# Fitting a minibinder to a YlbF family regulator

The surface this binder covers is mostly helical, with leucines, methionines and aromatic rings lying among polar and charged side chains. It belongs to a YlbF family regulator from an Oscillospiraceae bacterium. All structures and binding changes here come from a computational model, and none has been measured.

The target: MNNMENILKKAHELGELLAESTELAEFQEMETAFFSDEDAQAAVAEYEKKSAELSKEMHSTAMTAEKLESFRQKMNENMAELTKNATAKAYLEAKSKFNRIITQVNEIIGYHIRGEEAGGCSGNCSGCSGCH

The starting binder, 66 residues long: QSDKEIKELYIKILEELFKKKVKNEFTYPFLKNLLYEIKKGIKNTDDIDEAAKIFEIGVKIFEENQ

A model of the two together, with the target as the first chain:
Amino acid sequence: MNNMENILKKAHELGELLAESTELAEFQEMETAFFSDEDAQAAVAEYEKKSAELSKEMHSTAMTAEKLESFRQKMNENMAELTKNATAKAYLEAKSKFNRIITQVNEIIGYHIRGEEAGGCSGNCSGCSGCH
Amino acid sequence: QSDKEIKELYIKILEELFKKKVKNEFTYPFLKNLLYEIKKGIKNTDDIDEAAKIFEIGVKIFEENQ
Repeated sequence: MNNMENILKKAHELGELLAESTELAEFQEMETAFFSDEDAQAAVAEYEKKSAELSKEMHSTAMTAEKLESFRQKMNENMAELTKNATAKAYLEAKSKFNRIITQVNEIIGYHIRGEEAGGCSGNCSGCSGCH
Repeated sequence: QSDKEIKELYIKILEELFKKKVKNEFTYPFLKNLLYEIKKGIKNTDDIDEAAKIFEIGVKIFEENQ
């Protein structure tokens, strides 16, 4: 089996593991519930509207401590209002949990392609007598 | 001298905290833009106490909005 055939075999195995995961099943269940729930969809739309209003205000004047504290409180209020909807909350949590797995998979792939952590050891060995 | 070094440390800590804590794709774009404006606010003030307040509030935001 050549190297490309082996790469594709591993990609299929990874896809099968992700497809069988409880995290994907939970996300798909909550996604179905979310897209069947007009109140949950409206709650997300309102959160997005409020976020756009804050984003516009963010650029309108210089950042001060007073402005930033006002933003912090409004952001927390907007999120609290969003998560009063149990379906929206469950959907966002399940989506975030699954996306975290995908991010970790991409980080592992990126590590091996770029070798980023291997370079750290070579950079740190200059100060020790035994870089073992 | 020392004020500039303190501001640079605040900015570095906020950048690392953002990378470590802000993982929610729903809030990420907004918080990334907010980080940029927070860094500008710290850099542009001549009042080191104001910079410290901006820093402290920024830490709270990134810890509260994971």

The binder meets the target with its second and third helices and the loop leading into the second. Each candidate adds substitutions to the best design so far and is compared with that design.

## Candidate 1

Glu50Leu/Glu64Tyr appears strongly detrimental to predicted binding. Both glutamates sit on the binder's third helix, where Glu50 hydrogen-bonds to the backbone of target Ala65, and Glu64 forms a salt bridge with target Arg72 and a hydrogen bond with Asn76. Leucine only rests against target Thr64, and tyrosine finds no lasting partner. Losing these polar links probably hurts, and the starting design stays.

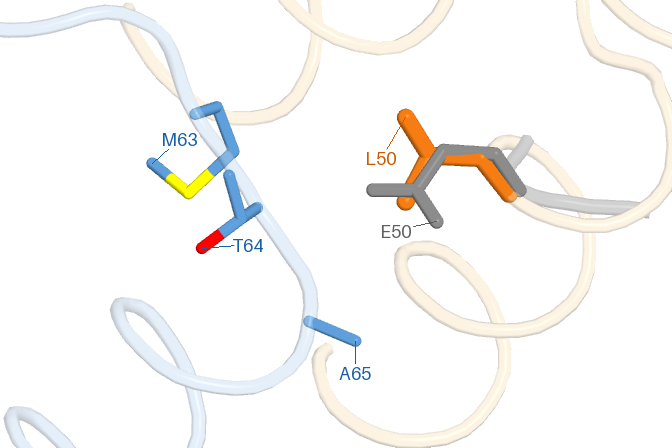
Glu50Leu beside target Met63, Thr64 and Ala65, with the old side chain in gray, the new one in orange and target residues in blue. In every panel, a dashed line is a polar contact in that particular model; the text follows the consensus of the predictions, so the two can differ.

## Candidate 2

Grafting Glu50Val/Ile54Phe/Glu64Arg onto the starting design greatly loosens its predicted grip. The binder's Phe54 adds a contact with target Leu68, but Val50 loses hold of the target. Arg64 puts a positive charge beside target Arg72, likely turning attraction into repulsion.

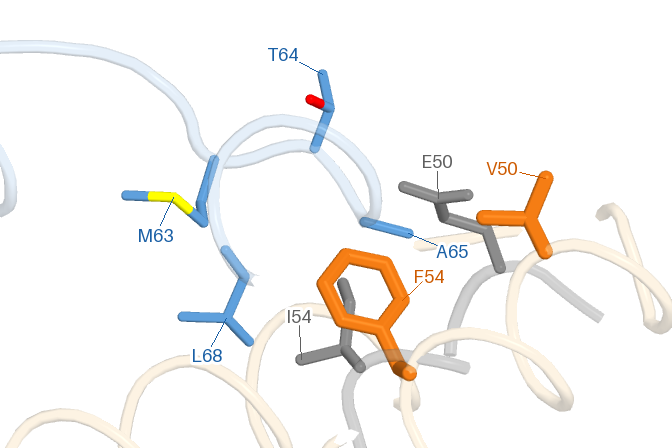
Ile54Phe and Glu50Val near target Met63, Thr64, Ala65 and Leu68.

## Candidate 3

For Phe26Ile/Phe30Leu/Leu34Ala, the predicted outcome is a gain of affinity. In the binder's loop, Ile26 keeps the phenylalanine's contacts with target Tyr47, Leu82 and Leu92 and adds Met79, Lys89 and Glu93. On the second helix, Leu30 retains only target Phe71 and Met75, while Ala34 trades Met58 and Leu68 for Phe71.

Three smaller side chains may let the binder settle more comfortably, though their individual shares are unknown. This becomes the best design so far, and all three are carried forward.

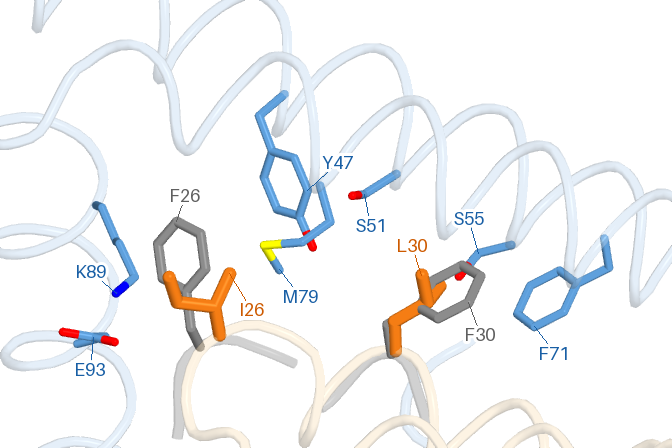
Phe26Ile and Phe30Leu among target Tyr47, Ser55, Phe71, Met79 and Glu93.

## Candidate 4

Glu25Leu/Tyr36His/Ile61Val appears inconsequential for predicted binding. In the binder's loop, Leu25 touches target Ser96 but lacks the glutamate's salt bridge to Arg100. His36 loses the tyrosine's contact with target Cys125, and Val61 keeps Arg72 while letting go of Leu68 and Phe71. These contacts seem dispensable, but with no gain, nothing is kept.

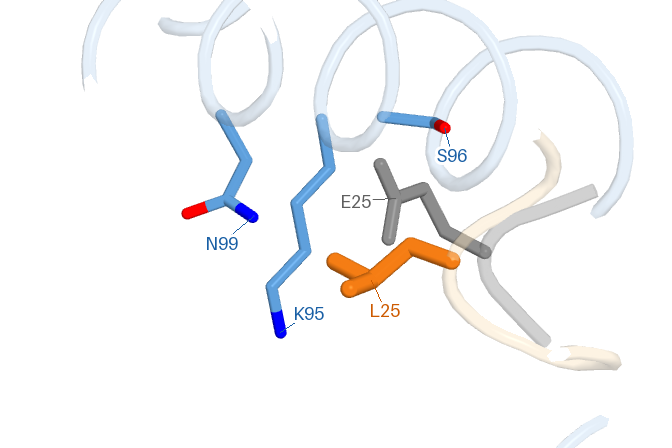
Glu25Leu near target Lys95, Ser96 and Asn99.

## Candidate 5

Adding Ile38Phe/Glu50Leu/Glu64Asp loosens the modelled grip. The binder's Phe38 lies against target Leu68, as isoleucine did. Asp64 preserves the salt bridge to target Arg72 but, one carbon shorter, misses Asn76, and Leu50 cannot bond to the Ala65 backbone. Keeping the charge at binder position 64 is not enough in this combination.

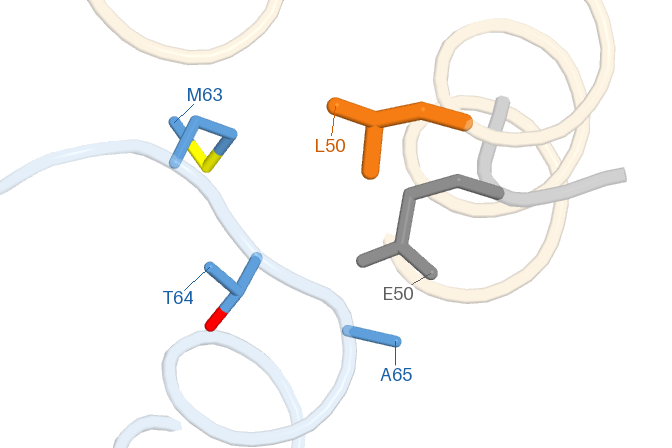
Glu50Leu next to target Met63, Thr64 and Ala65.

## Candidate 6

With Ile26Leu/Tyr28Asp/Glu37Leu, the prediction is essentially no change in affinity. The binder shifts, and its Leu26 keeps target Tyr47 and Leu92 while turning toward Val44 and Glu48. Asp28 gives up the tyrosine's contact with target Arg100. Leu37 loses a hydrogen bond to target His59 but still covers it and Met58, adding Met63. The new packing may offset the losses.

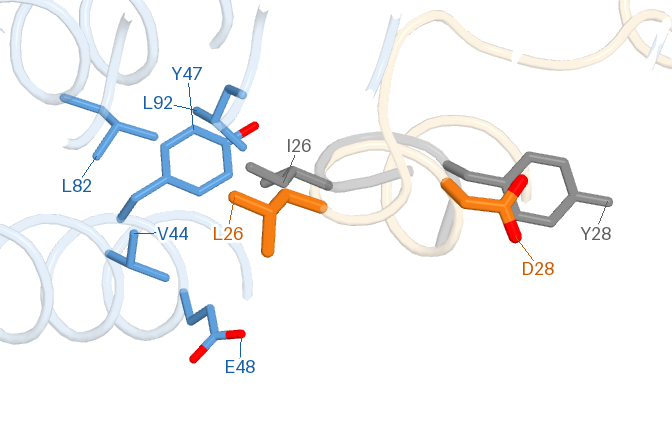
Ile26Leu and Tyr28Asp, with target Val44, Tyr47, Glu48, Leu82 and Leu92.

## Candidate 7

Leu31Ile/Glu64Ile appears detrimental to binding in the model. The binder's Ile31 holds target Met75 but loses Phe71. Ile64 only grazes target Asn76 and has no charge to offer Arg72, so the missing polar bonds are a plausible cause.

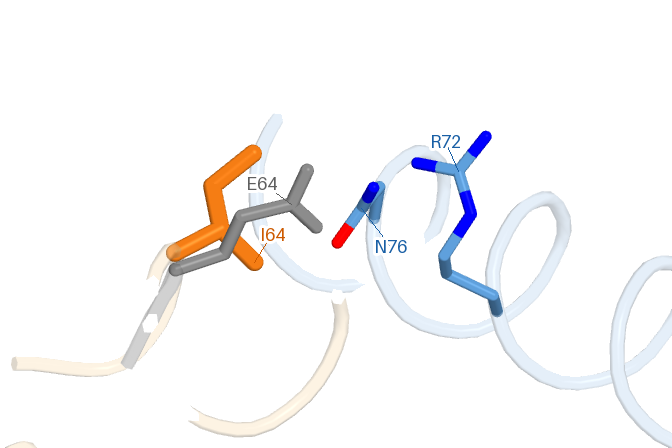
Glu64Ile opposite target Arg72 and Asn76.

## Candidate 8

Grafting Thr27Asp/Glu50Leu/Ile61Phe onto the best design so far sharply weakens its predicted grip. The binder's Thr27 brushed target Tyr47, Met75 and Met79, a largely nonpolar setting where aspartate makes no stable contact. Phe61 exchanges target Leu68 and Phe71 for Met75, and Leu50 gives up the bond to Ala65. The binder also shifts, making the blame hard to divide.

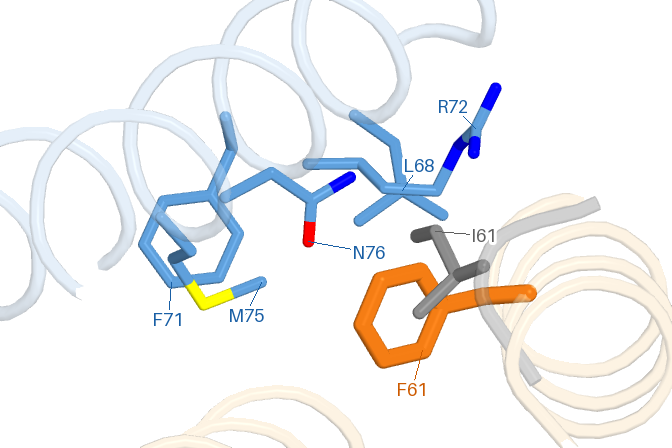
Ile61Phe amid target Leu68, Phe71, Arg72, Met75 and Asn76.

## Candidate 9

Thr27Trp/Ile57Trp brings a predicted loss of affinity. The binder's Trp27 now lies against target Met75 and Met79, and Trp57 adds Arg72 to the isoleucine's contacts with Ala65, Leu68 and Glu69. However, binder Lys53 and Ile54 both lose target Ala65. The large rings may be displacing their neighbors, so extra contact need not mean better fit.

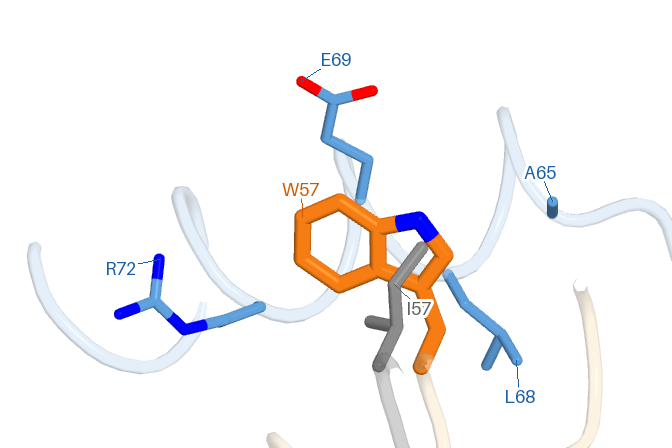
Ile57Trp against target Ala65, Leu68, Glu69 and Arg72.

## Candidate 10

Glu25Gly/Ile54Leu/Lys60Asp appears to make little difference to computed binding. The binder's Gly25 drops the glutamate's contacts, and Leu54 swaps target Met63 for Leu68. Asp60 removes a positive charge near target Arg72, though no salt bridge forms. That relief might balance losses in the shifted pose, where binder Ile26 leaves target Met79, Leu82 and Lys89.

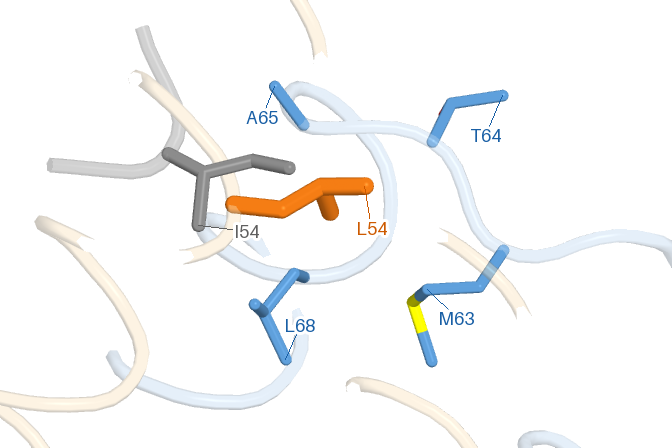
Ile54Leu beside target Met63, Thr64, Ala65 and Leu68.

## Candidate 11

Introducing Glu25Ala/Tyr36Gln/Ile38Leu loosens the predicted grip. The binder's Ala25 scarcely reaches target Lys95, Gln36 loses Cys125, and Leu38 still meets Leu68. The pose moves, again drawing binder Ile26 off target Met79 and Leu82. Similar losses were tolerated in candidates 4 and 10, which casts suspicion on Ile38Leu, although the contacts do not show why.

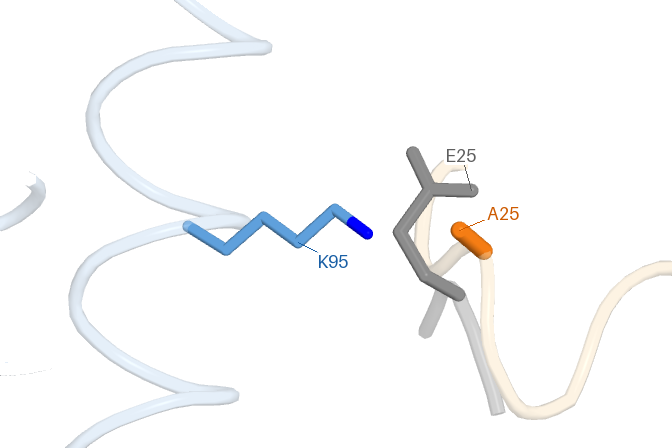
Glu25Ala near target Lys95.

## Candidate 12

For Ile26Met/Asn33Tyr/Glu50Trp, the predicted outcome is a large loss of affinity. The binder's Tyr33 covers target Ser55, Met58 and His59 and hydrogen-bonds to the histidine, where asparagine hardly touched Ser55. But Met26 retains only target Tyr47 and Leu92, despite a new backbone bond to the tyrosine. Trp50 lies on target Thr64 and Ala65 without the glutamate's hydrogen bond, a loss shared with earlier weak candidates.

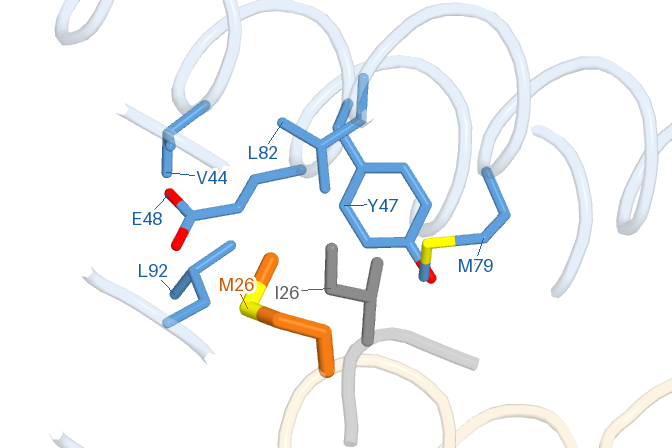
Ile26Met with target Tyr47, Met79, Leu82 and Leu92.

## Candidate 13

Glu37His/Ile54Val/Lys60Ser appears neutral for predicted binding. The binder's His37 stays against target Met58 and His59 without the hydrogen bond, and Val54 keeps Met63, Thr64 and Ala65. Ser60 largely withdraws from target Arg72. These positions seem to accept modest changes, and the design from candidate 3 remains in place.

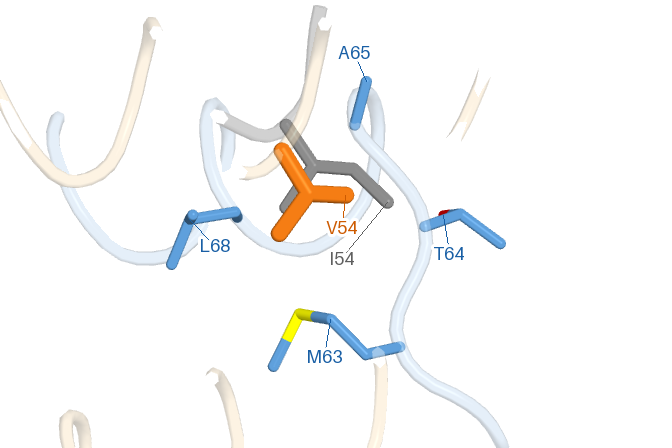
Ile54Val by target Met63, Thr64, Ala65 and Leu68.

## Candidate 14

Grafting Asn24Leu/Ile38Pro/Lys60Trp onto the best design so far severely loosens its predicted grip. The model cannot place this binder reliably, so its new contacts are unknown. Previously, binder Asn24 skimmed target Met79, Ile38 met Leu68 and Lys60 lay against Arg72. Proline lacks the backbone hydrogen a helix needs, making it a reasonable suspect in the second helix.

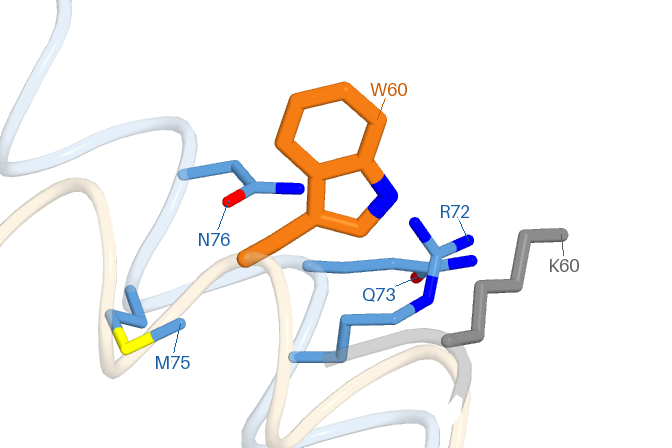
Lys60Trp laid onto the earlier design's pose, near target Arg72, Gln73, Met75 and Asn76.

## Candidate 15

With Ile54His/Ile57Lys, a steep loss of affinity is predicted. Here too, no trustworthy pose emerges. The two binder isoleucines covered target Met63, Thr64, Ala65, Leu68 and Glu69. Polar or charged replacements probably suit this largely hydrophobic patch poorly, since burying them means stripping away their water.

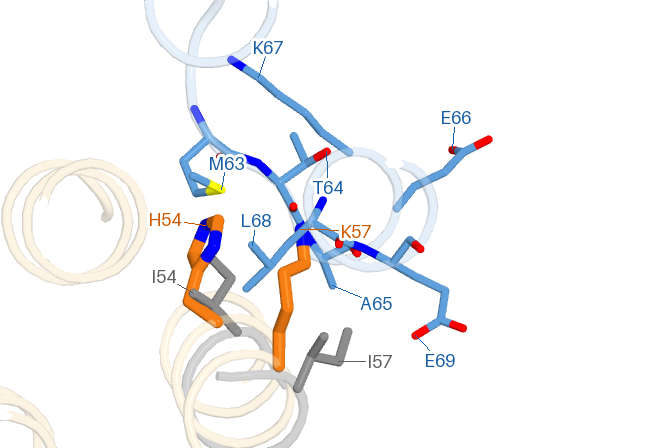
Ile57Lys and Ile54His laid onto the earlier design's pose, along target Met63 to Glu69.

## Candidate 16

Glu25Pro/Asn33Glu appears beneficial to predicted binding. The binder's Pro25 rests on target Glu93, Ser96 and Lys97, giving up a backbone hydrogen bond to Ser96 and the salt bridge to Arg100. Its ring may steady the loop. Glu33 reaches farther than asparagine, hydrogen-bonding to target Ser55 and His59 and touching Ser122. Either or both could explain the gain, and the pair joins the best design so far.

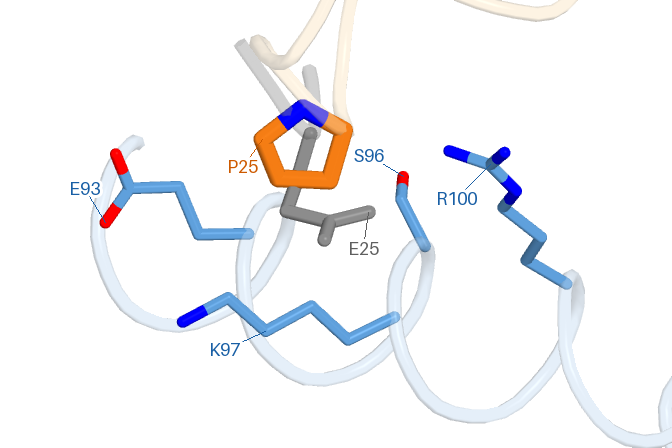
Glu25Pro against target Glu93, Ser96, Lys97 and Arg100.

## Candidate 17

Adding Glu33Leu/Ile38Leu/Ile57Leu weakens the modelled grip. The binder's Leu33 still touches target Ser55 and His59 but can hydrogen-bond to neither. Leu38 and Leu57 keep the same partners around target Leu68. The lost bonds are the most visible cost, though leucine's different branching could also matter.

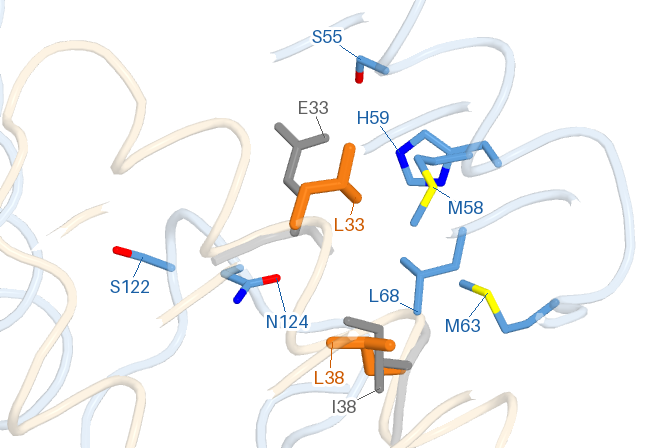
Glu33Leu and Ile38Leu with target Ser55, Met58, His59, Leu68 and Ser122.

## Candidate 18

For Glu33Asp/Ile38Ala, the predicted outcome is lower affinity. The binder's shorter Asp33 keeps the hydrogen bond to target Ser55 but loses the one to His59, while Ala38 only just reaches Met63 and Leu68. The binder shifts, and its Lys23 gains a salt bridge to target Glu107, apparently too little to make up for the lost reach.

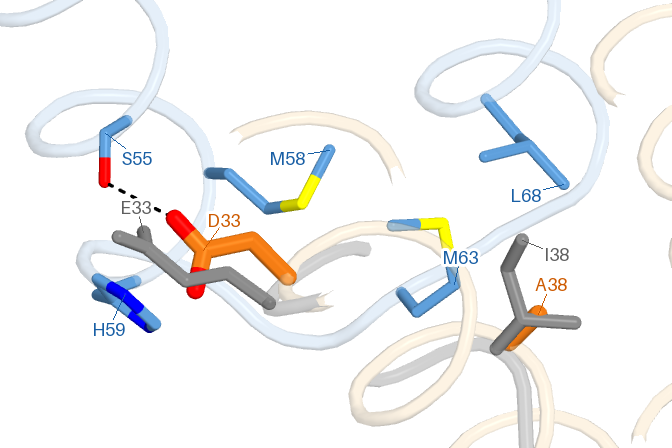
Glu33Asp and Ile38Ala near target Ser55, Met58, His59, Met63 and Leu68.

## Candidate 19

Leu30Trp/Leu31Ile appears inconsequential for computed binding. The binder's Trp30 leaves target Leu54, Phe71 and Met75 to lie along Ser51, Ala52 and Ser55, and Ile31 keeps only Met75. The ring may find enough new surface to compensate, but the pair is not kept. Seeing Leu31Ile tolerated here hints that Glu64Ile was the costlier change in candidate 7.

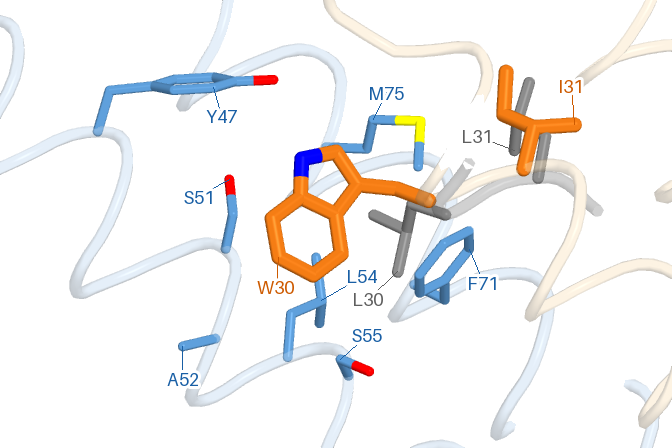
Leu30Trp and Leu31Ile with target Ser51, Ala52, Ser55, Phe71 and Met75.

## What this target wants from a binder

The best design overall is candidate 16, which carries Glu25Pro/Phe26Ile/Phe30Leu/Asn33Glu/Leu34Ala. Its interface is modelled with confidence, and it is predicted to bind better than the starting design.

The final binder: QSDKEIKELYIKILEELFKKKVKNPITYPLLKEALYEIKKGIKNTDDIDEAAKIFEIGVKIFEENQ

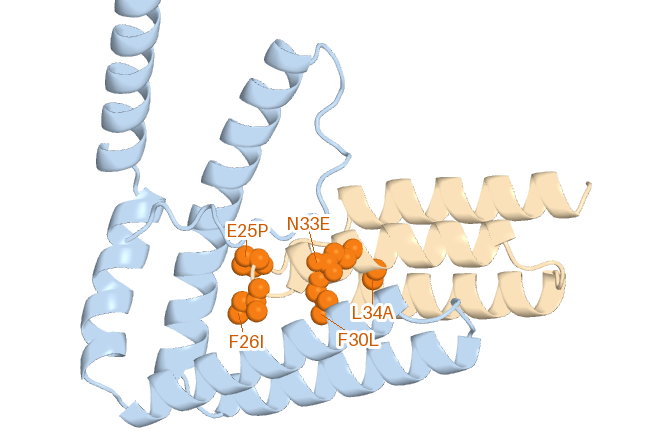
The final complex, with the target in pale blue, the binder in pale orange and the side chains that differ from the start as orange spheres.

Because substitutions always came in groups, the lessons for single positions are inferences.

The predictions favor compact hydrophobic side chains across the middle of the interface. Binder Ile26 meets target Tyr47, Met79, Leu82 and Leu92, with Pro25 alongside, while binder Leu30, Leu31 and Ala34 gather around target Phe71. Binder Ile38, Ile54, Ile57 and Ile61 cover the patch from target Met63 to Arg72. Every candidate replacing Ile38 or Ile57 fares worse, even with leucine, whereas binder position 54 tolerates leucine or valine, and 61 tolerates valine.

Around this core, the predictions favor three binder glutamates: Glu50 for the backbone of target Ala65, Glu64 for target Arg72 and Asn76, and Glu33 for target Ser55 and His59. Length seems to matter as well as charge, since aspartate at 33 or 64 loses a hydrogen bond. Binder positions 28, 36, 37 and 60 look more forgiving.

The predictions argue against trading those glutamates for hydrophobic residues, facing target Arg72 with an arginine at binder position 64, or putting proline at binder position 38. They also discourage polar groups or bulky rings along the isoleucine face of the binder's third helix.